The starting design was a nanobody, a single antibody domain, modelled against a thioredoxin from Pseudomonadota.

Target sequence: MSHLPHVFDATTETFETEVLQKSLQTPVLVDFWATWCGPCKTLGPMLEKLAGEYHGAFELAKVDVDKEQQIAAAFQIRSVPTVFLVKGGQIV

Starting nanobody sequence: QVQLVESGGGLVQAGGSLRLSCAASGSISEYTLMGWYRQAPGKQRELVAAILLGVLPLYADSVKGRFTLSRDNAKNTVYLQMNSLKPEDTAVYYCNVIDLDTYWGQGTQVTVSS

The two are predicted to dock like this:
């Protein structure tokens, strides 16, 4: 099993720690996606590649909106893809 | 609410150039992503090029070196300069903005003849 550098899946259980708290040290780009989302299929891999190329200047958190409905609701996600940057514990 | 107006499509011979533009109703410096997708008949819509966080260009491998994004923040407009066009670039090109939601333009047809 391979892991992409600086890319992770965020879940309802880990979001506070791996996105909000981590963003105090390193900006976290958050990509809300779904398996049925055609445009997500090319955007996601390009964001993953960029995260690796920037060697930890930011982390990429991927949120499957169908699996993580509480996160999607908390941020009022109405469509996919939705992407925002979290820095200092806040969307910027 | 973001409104997008695309222009610049058309018919061009292989090797030719076209310039697409997309004007947004809001400030492009505030969008997480703004750029272009395309969809050829029978295929899924694919990302072509975008500006991430107002500064970081992303390009699909198939268009690197041939397509260039630029922008005019005063006009809230992004441009896609498409050079060395190939028949496989034929598609409807859609302007796309992502911030706390995702928005699409109406699409503009680009047809590249051999």
């Amino acid at each position: 099993m391979s892991h992409l550098p600086h890319v992770f899946d965020a879940t309802t259980e880990t979001f506070e720690t791996e996105v909000l708290q981590k963003s105090l040290q390193t900006p976290v780009l958050v990509d809300f996606w779904a398996t049925w989302c055609g445009p997500c299929k090319t955007l996601g891999p390009m964001l993953e590649k960029l995260a690796g190329e920037y060697h930890g200047a930011f982390e990429l958190a991927k949120v499957d909106v169908d699996k993580e409905q509480q996160i999607a609701a908390a941020f009022q996600i109405r469509s996919v893809p939705t992407v925002f940057l979290v820095k200092g514990g806040q969307i910027v | 609410q973001v409104q997008l107006v695309e222009s610049g499509g058309g018919l061009v011979q292989a090797g030719g150039s076209l310039r697409l533009s997309c004007a947004a109703s809001g400030s492009i410096s505030e969008y997480t992503l703004m750029g272009w997708y395309r969809q050829a008949p029978g295929k899924q819509r694919e990302l072509v090029a975008a500006i991430l966080l107002g500064v970081l260009p992303l390009y699909a491998d198939s268009v690197k070196g041939r397509f260039t994004l630029s922008r005019d923040n005063a006009k809230n407009t992004v441009y896609l300069q498409m050079n060395s066009l190939k028949p496989e670039d034929t598609a409807v090109y859609y302007c796309n903005v992502i911030d706390l939601d995702t928005y699409w333009g109406q699409g503009t047809q680009v047809t590249v003849s051999s």

Residues are numbered sequentially along each chain, not by an antibody scheme. All structures were computer models, and all effects on binding were predicted from them rather than measured.

The binder lay across a largely hydrophobic surface. Its CDR1 and CDR3 loops met the target's strand from Thr82 to Leu85, and CDR3 also reached the preceding loop at Arg78, Ser79 and Pro81. CDR2 covered the target's Leu29, Leu50, Tyr54 and Leu85. The binder's framework residues Tyr37, Glu46, Leu47 and Trp104 rested along the target's helical stretch from Pro39 to Met46. Each mutant was made from the running best, initially this design, and compared with it.

## Mutant 1: L33T+L53T

The binder's Leu33, in CDR1, lay against the target's Leu43 and Val83, while Leu53, in CDR2, touched the target's Leu85. Predicted binding deteriorated sharply after L33T+L53T. No reliable pose emerged. Threonine is shorter and more polar than leucine and probably covered these hydrophobic spots poorly, although either replacement could have been responsible.

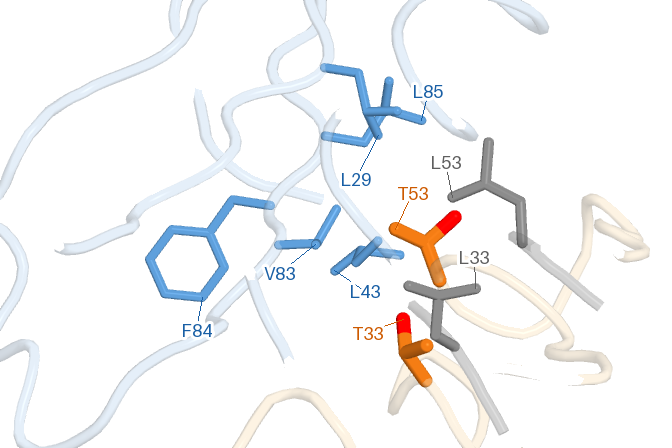
L33T+L53T near the target's Leu43, Val83 and Leu85, with old side chains in gray, new ones in orange and target residues in blue. Each close-up shows one of several predicted models, with close polar atoms joined by dashes; a bond that most other predictions lack is treated as absent in the text.

## Mutant 2: T32A

Thr32 in the binder's CDR1 hydrogen-bonded to the backbone of the target's Val83 and contacted Val83 and Phe84. With T32A, the binder was predicted to bind worse. Ala32 kept no stable contact, and the binder's Tyr37 lost its hydrogen bond to the target's Pro39 backbone. Threonine's hydroxyl and methyl groups probably both helped hold CDR1 against the strand.

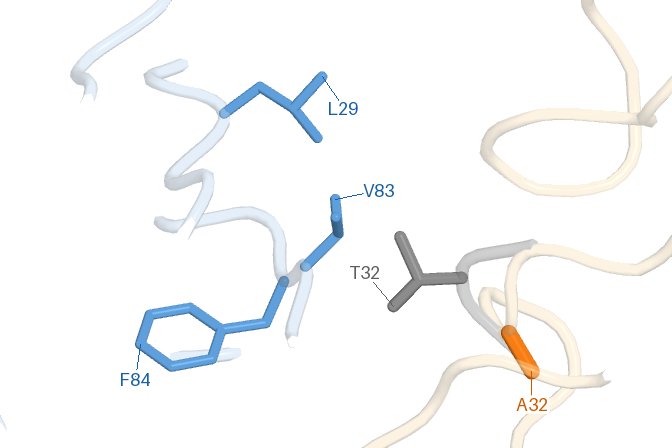
T32A beside the target's Leu29, Val83 and Phe84.

## Mutant 3: T32L+L33V

These neighbouring binder residues both touched the target's Val83, with Thr32 also reaching Phe84 and Leu33 reaching Leu43. The T32L+L33V variant was expected to bind far less tightly than the running best. It could not be placed with confidence. Both new side chains were hydrophobic, but losing the hydroxyl at 32, shortening 33, or both may have spoiled the fit.

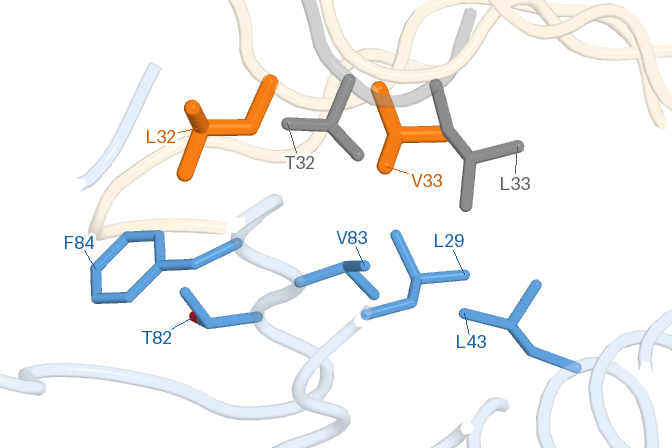
T32L+L33V with the target's Leu43, Val83 and Phe84.

## Mutant 4: M34F+L56I

The binder's Met34, in CDR1, had no stable target contact, and Leu56, in CDR2, touched the target's Tyr54. Following M34F+L56I, predicted binding was enhanced, and this became the running best.

Ile56 reached the target's Leu50 as well as Tyr54, while Phe34 made no lasting contact. The binder's Arg45 came against the target's Pro39, and Tyr37 lost its hydrogen bond there. Isoleucine may have fitted the helix surface better, but an indirect effect of Phe34 could not be excluded.

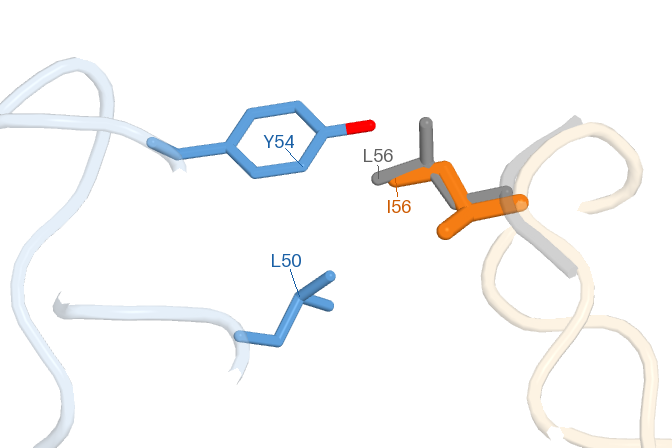
L56I beside the target's Leu50 and Tyr54.

## Mutant 5: I56R

The binder's Ile56 sat on the target's Leu50 and Tyr54. With I56R included, the binder was predicted to fall far short of the running best. Modelling found no dependable pose. A long, charged side chain was probably a poor match for a patch that had accommodated leucine and isoleucine.

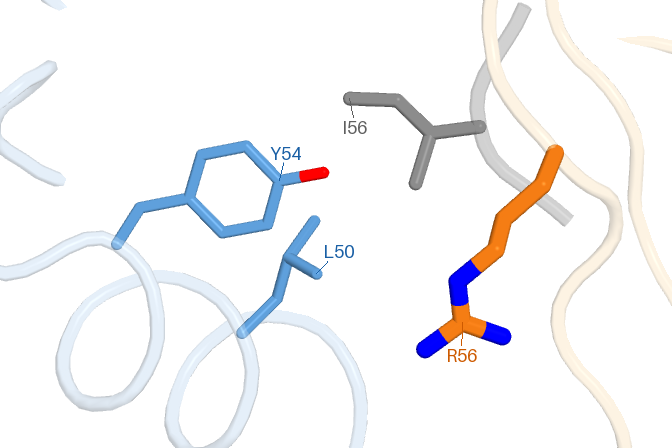
I56R laid onto the earlier design's pose, with the target's Leu50 and Tyr54.

## Mutant 6: I98T+T102W

In the binder's CDR3, Ile98 covered the target's Pro81, Thr82 and Val83. Thr102 touched Ser79 and Pro81 and hydrogen-bonded to Ser79 through its own backbone. Computed binding deteriorated greatly after I98T+T102W, and the pose became uncertain. Added polarity at 98 or the bulk of tryptophan at 102 could each have unsettled the loop.

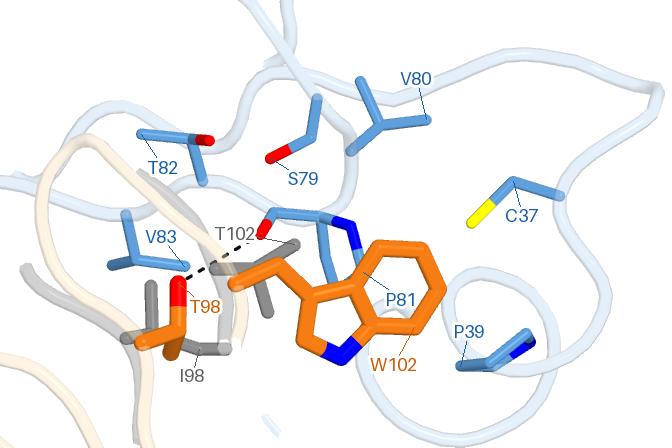
I98T+T102W among the target's Pro39, Ser79, Pro81, Thr82 and Val83.

## Mutant 7: Y59N+I98V

The binder's Tyr59, in CDR2, only grazed the target's Met46, whereas Ile98 lay on Pro81, Thr82 and Val83. With Y59N+I98V, the binder was predicted to bind about equally well, and the pair was not kept.

Asn59 remained marginal and Val98 retained isoleucine's partners, suggesting that a smaller branched hydrophobic residue could serve. Hydrogen bonds appeared from the binder's Tyr37, Gln44 and Asp99 to the target's Pro39, Lys41 and Val83, respectively, without a net predicted gain.

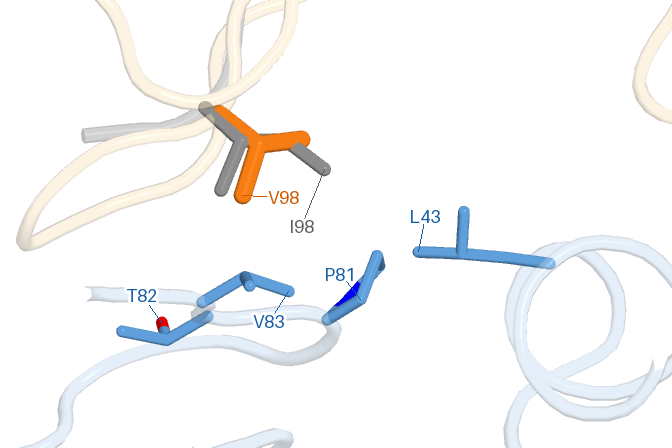
I98V with the target's Pro81, Thr82 and Val83.

## Mutant 8: Y103K

Tyr103, at the end of the binder's CDR3, had no persistent target contact. Taken alone, Y103K was expected to leave binding about as tight as in the running best, and it was not carried forward. Lys103 made no persistent contact either, which probably explains why so different a side chain was tolerated.

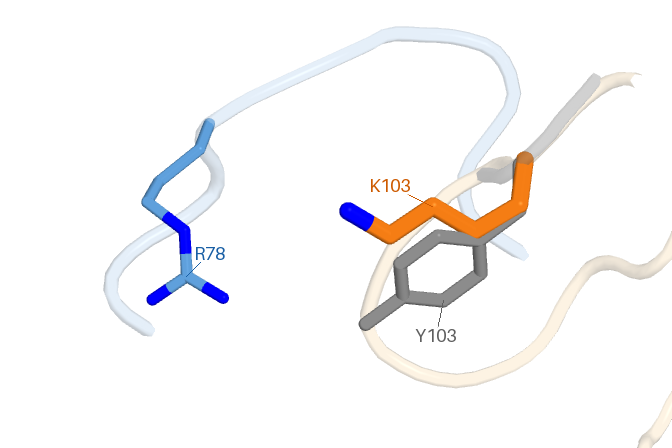
Y103K with the target's Arg78.

## Mutant 9: T102E

The binder's Thr102 rested on the target's Ser79 and Pro81, with its backbone bonded to Ser79. Following T102E, predicted binding was greatly reduced. No trustworthy pose remained. Glutamate could in principle make the same backbone bond, so its length or charge was the likelier problem against this loop.

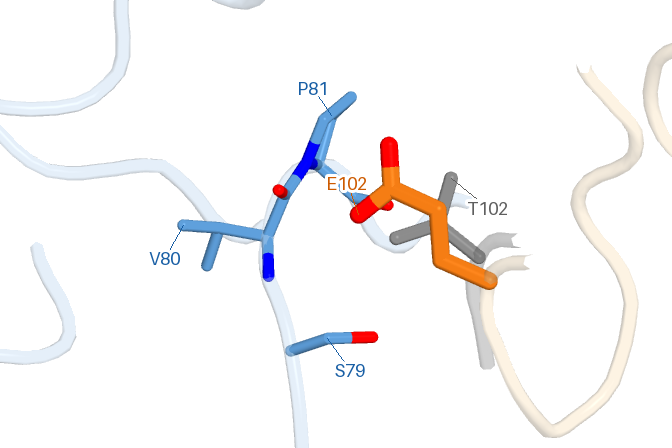
T102E laid onto the earlier design's pose, with the target's Ser79, Val80 and Pro81.

## Mutant 10: I98M

The binder's Ile98 spanned the target's Pro81, Thr82 and Val83. Carrying I98M, the binder was predicted to underperform the running best. Met98 touched Leu43 and Pro81 but left the strand. The binder's Asp101 lost its hydrogen bond to the target's Ser79, though Gln44 gained one to Lys41. The site seemed to prefer a compact, branched hydrophobic side chain to a long, flexible one.

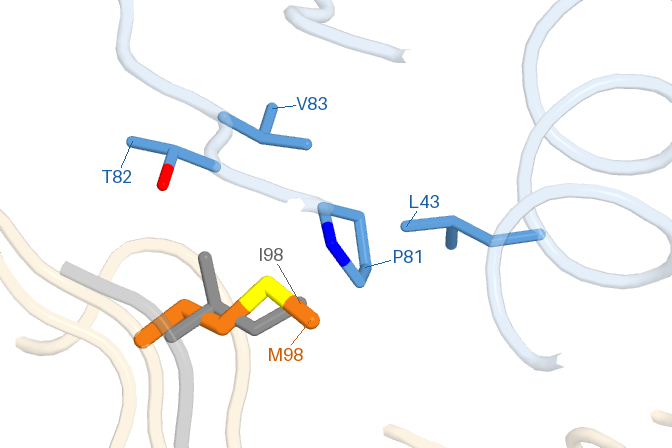
I98M among the target's Leu43, Pro81, Thr82 and Val83.

## Mutant 11: D99S+D101G

In the binder's CDR3, Asp99 only brushed the target's Thr82 and Val83, while Asp101 formed a salt bridge with Arg78 and a hydrogen bond to Ser79. Predicted binding improved after D99S+D101G, making this the running best.

Ser99 formed a backbone-to-backbone hydrogen bond with Val83, and the backbone of Gly101 bonded to Thr82. The binder's Thr102 gained contact with the target's Val80, and Tyr37 regained its bond to Pro39. Smaller, uncharged residues may have let CDR3 settle along the strand, outweighing the lost salt bridge, but neither replacement was tested alone.

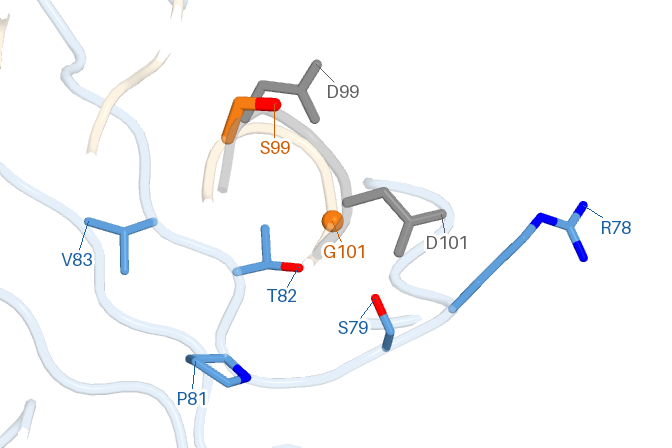
D99S+D101G with the target's Arg78, Ser79, Thr82 and Val83.

## Mutant 12: L53I+S99R

The binder's Leu53 contacted the target's Leu85, and Ser99 paired with Val83 through the backbone. With L53I+S99R, the binder was predicted to bind much worse. It had no convincing pose. Isoleucine branches closer to the backbone than leucine and may have fitted poorly at 53, but this pair alone could not separate that from an effect of arginine.

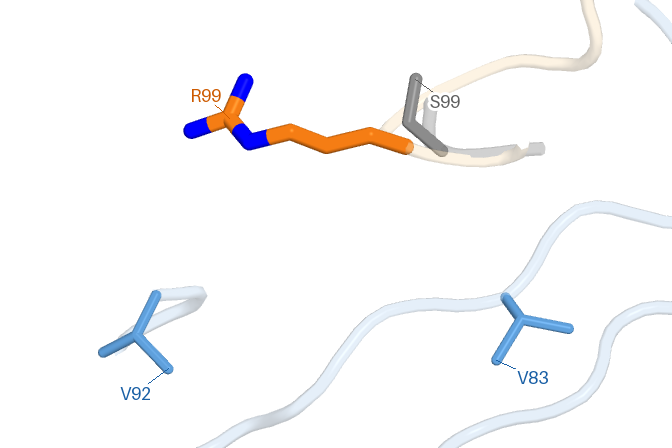
S99R near the target's Val83 and Val92.

## Mutant 13: L100I

Leu100 in the binder's CDR3 lay against the target's Phe84. The L100I variant was expected to bind more tightly than the running best, and took its place. Ile100 still touched Phe84, and the binder's Gln44 lost a contact with the target's Lys41, so the contacts did not explain the gain. Isoleucine's preference for an extended backbone may have suited a loop running beside a strand.

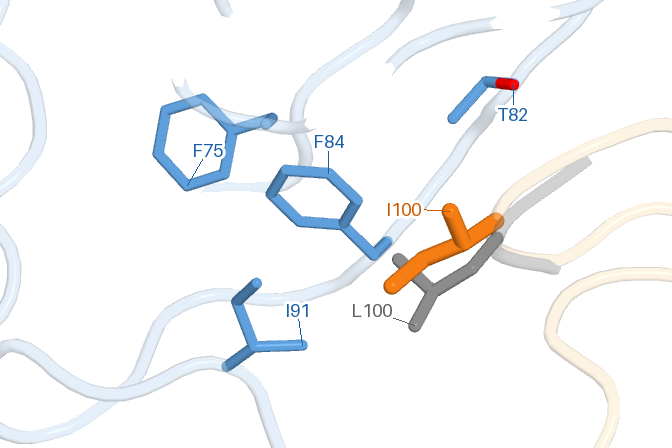
L100I with the target's Phe75, Thr82, Phe84 and Ile91.

## Mutant 14: L52V+T102M

The binder's Leu52, in CDR2, touched the target's Leu29, while Thr102 lay on Val80 and Pro81 and bonded to Ser79. Following L52V+T102M, computed binding was much reduced.

Val52 contacted Leu50 instead, and Met102 touched Pro39 and Pro81 without the Ser79 bond. The binder's Leu58 gained the target's Met46, but Leu33 lost Leu43. Either replacement might have shifted the binder away from its earlier fit.

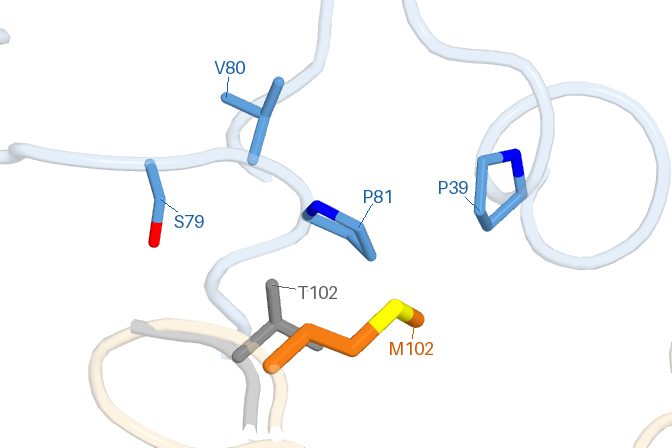
T102M with the target's Pro39, Ser79, Val80 and Pro81.

## Mutant 15: L33P+T102S

The binder's Leu33 bridged the target's Leu43 and Val83, and Thr102 met the loop from Ser79 to Pro81. With L33P+T102S included, the binder was predicted to trail the running best badly. No clear pose was obtained. Proline may have distorted CDR1, and serine lacks threonine's methyl group for packing, but their contributions were not separable.

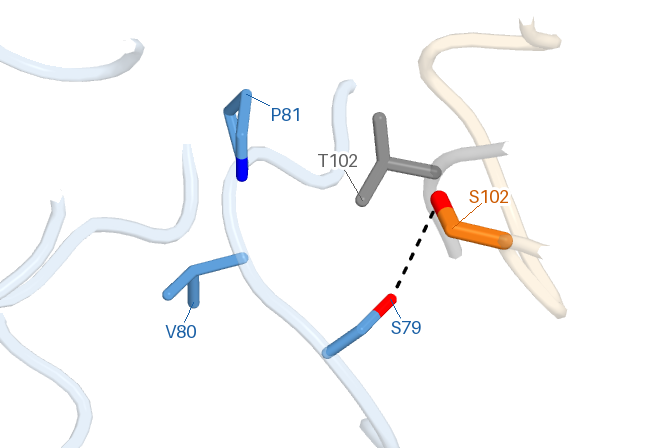
T102S beside the target's Ser79, Val80 and Pro81.

## Mutant 16: L58Q

Leu58 in the binder's CDR2 rested on the target's Leu50. Predicted binding deteriorated severely after L58Q, and the model gave no reliable placement. Glutamine is not much larger than leucine, so the likely cost was putting a polar amide against a hydrophobic helix face.

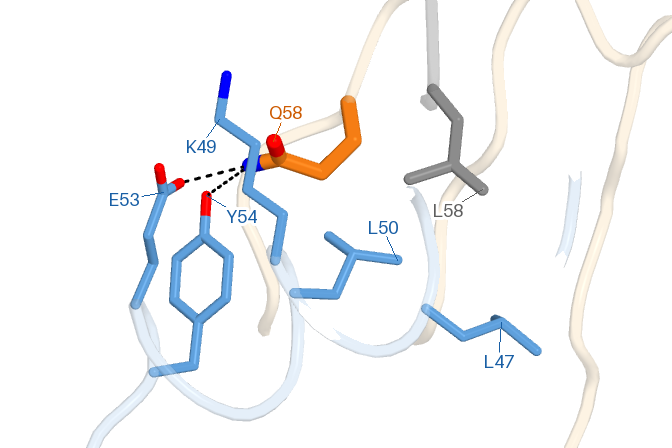
L58Q near the target's Leu47, Leu50 and Tyr54.

## Mutant 17: T102V

The binder's Thr102 contacted the target's Val80 and Pro81 and held Ser79 through a backbone bond. With T102V, the binder was predicted to bind worse.

Val102 kept these interactions and also packed against Ser79. The binder's Ile100 gained the target's Ile91, while Leu33 lost Val83. Because valine closely matches threonine in shape, the hydroxyl may have mattered, although the contacts showed no direct role for it.

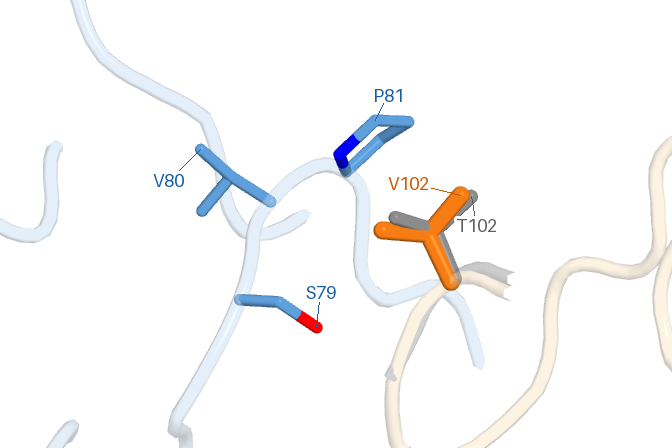
T102V beside the target's Ser79, Val80 and Pro81.

## Mutant 18: L58Y+S99T

The binder's Leu58 touched the target's Leu50, and Ser99 shared a backbone hydrogen bond with Val83. The L58Y+S99T variant was expected to bind far less tightly than the running best.

Thr99 kept that bond, but Tyr58 moved to the target's Met46. The binder's Thr32 and Leu33 both lost Val83, while Tyr31 picked up the target's Leu85 and Val92, and Leu52 picked up its Leu47. The larger ring may have displaced the binder, though neither replacement was isolated.

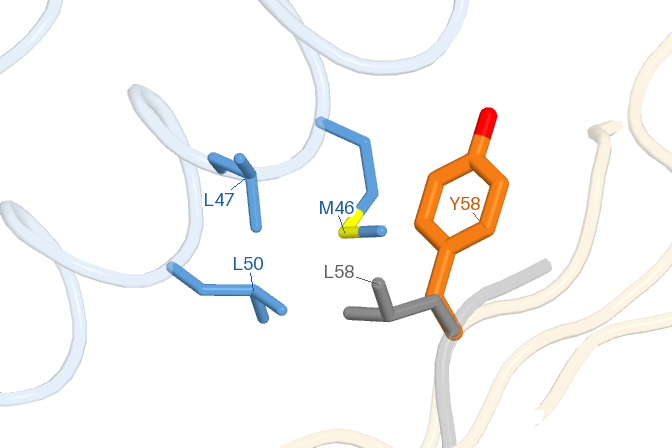
L58Y with the target's Met46, Leu47 and Leu50.

## Mutant 19: S99R

The binder's Ser99 was hydrogen-bonded to the target's Val83, backbone to backbone. Following S99R, predicted binding was essentially unaltered, and serine was retained.

Arg99 preserved that bond and added one to the backbone of the target's Val92. The position probably worked mainly through its backbone. This pointed to L53I as the likelier cause of mutant 12's predicted loss, although that mutant still had leucine at 100.

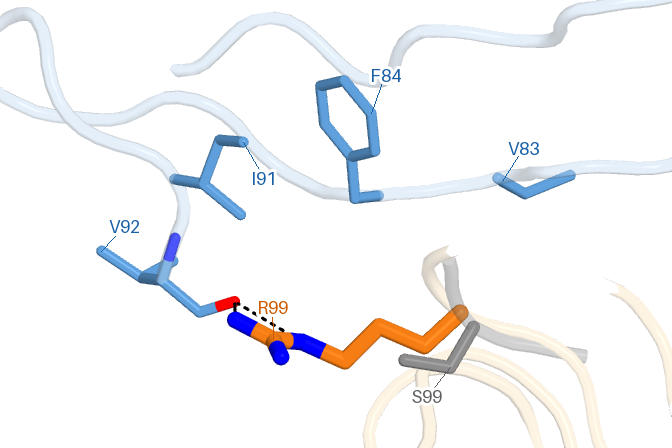
S99R with the target's Val83, Phe84, Ile91 and Val92.

## What the target wants from a binder

The best design overall was mutant 13, carrying M34F+L56I+D99S+L100I+D101G. It had a confidently modelled interface and was predicted to bind far better than the starting design.

Final sequence: QVQLVESGGGLVQAGGSLRLSCAASGSISEYTLFGWYRQAPGKQRELVAAILLGVIPLYADSVKGRFTLSRDNAKNTVYLQMNSLKPEDTAVYYCNVISIGTYWGQGTQVTVSS

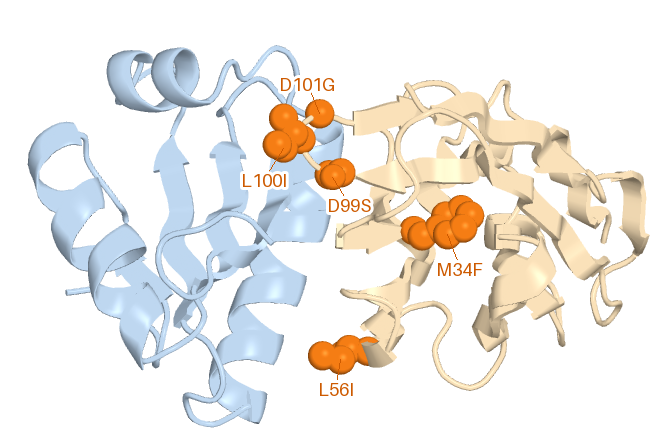
The final complex, with the target in pale blue, the binder in pale orange and side chains that differ from the start as orange spheres.

The predictions favored hydrophobic cover of the target's helices and strands. In the binder, that meant Leu33 on Leu43 and Val83, Leu52 on Leu29, Leu53 on Leu85, Ile56 on Leu50 and Tyr54, and Leu58 on Leu50. The evidence for 33, 52 and 53 came only from paired replacements. The framework contacts from the target's Pro39 to Met46 persisted but were never tested directly.

Along the target's Ser79 to Phe84, the predictions favored close backbone hydrogen bonding and compact side chains: threonine at binder positions 32 and 102, isoleucine or perhaps valine at 98, and isoleucine at 100. Ser99 and Gly101 together were preferred to two aspartates, even at the cost of a salt bridge. Positions 99 and 103, and probably 59, allowed some variety.

The changes to avoid, on these predictions, were arginine at 56, glutamine at 58, methionine at 98, alanine at 32, and glutamate or even valine at 102. Shape appeared to matter as much as hydrophobicity, and additional contacts did not by themselves bring better predicted binding.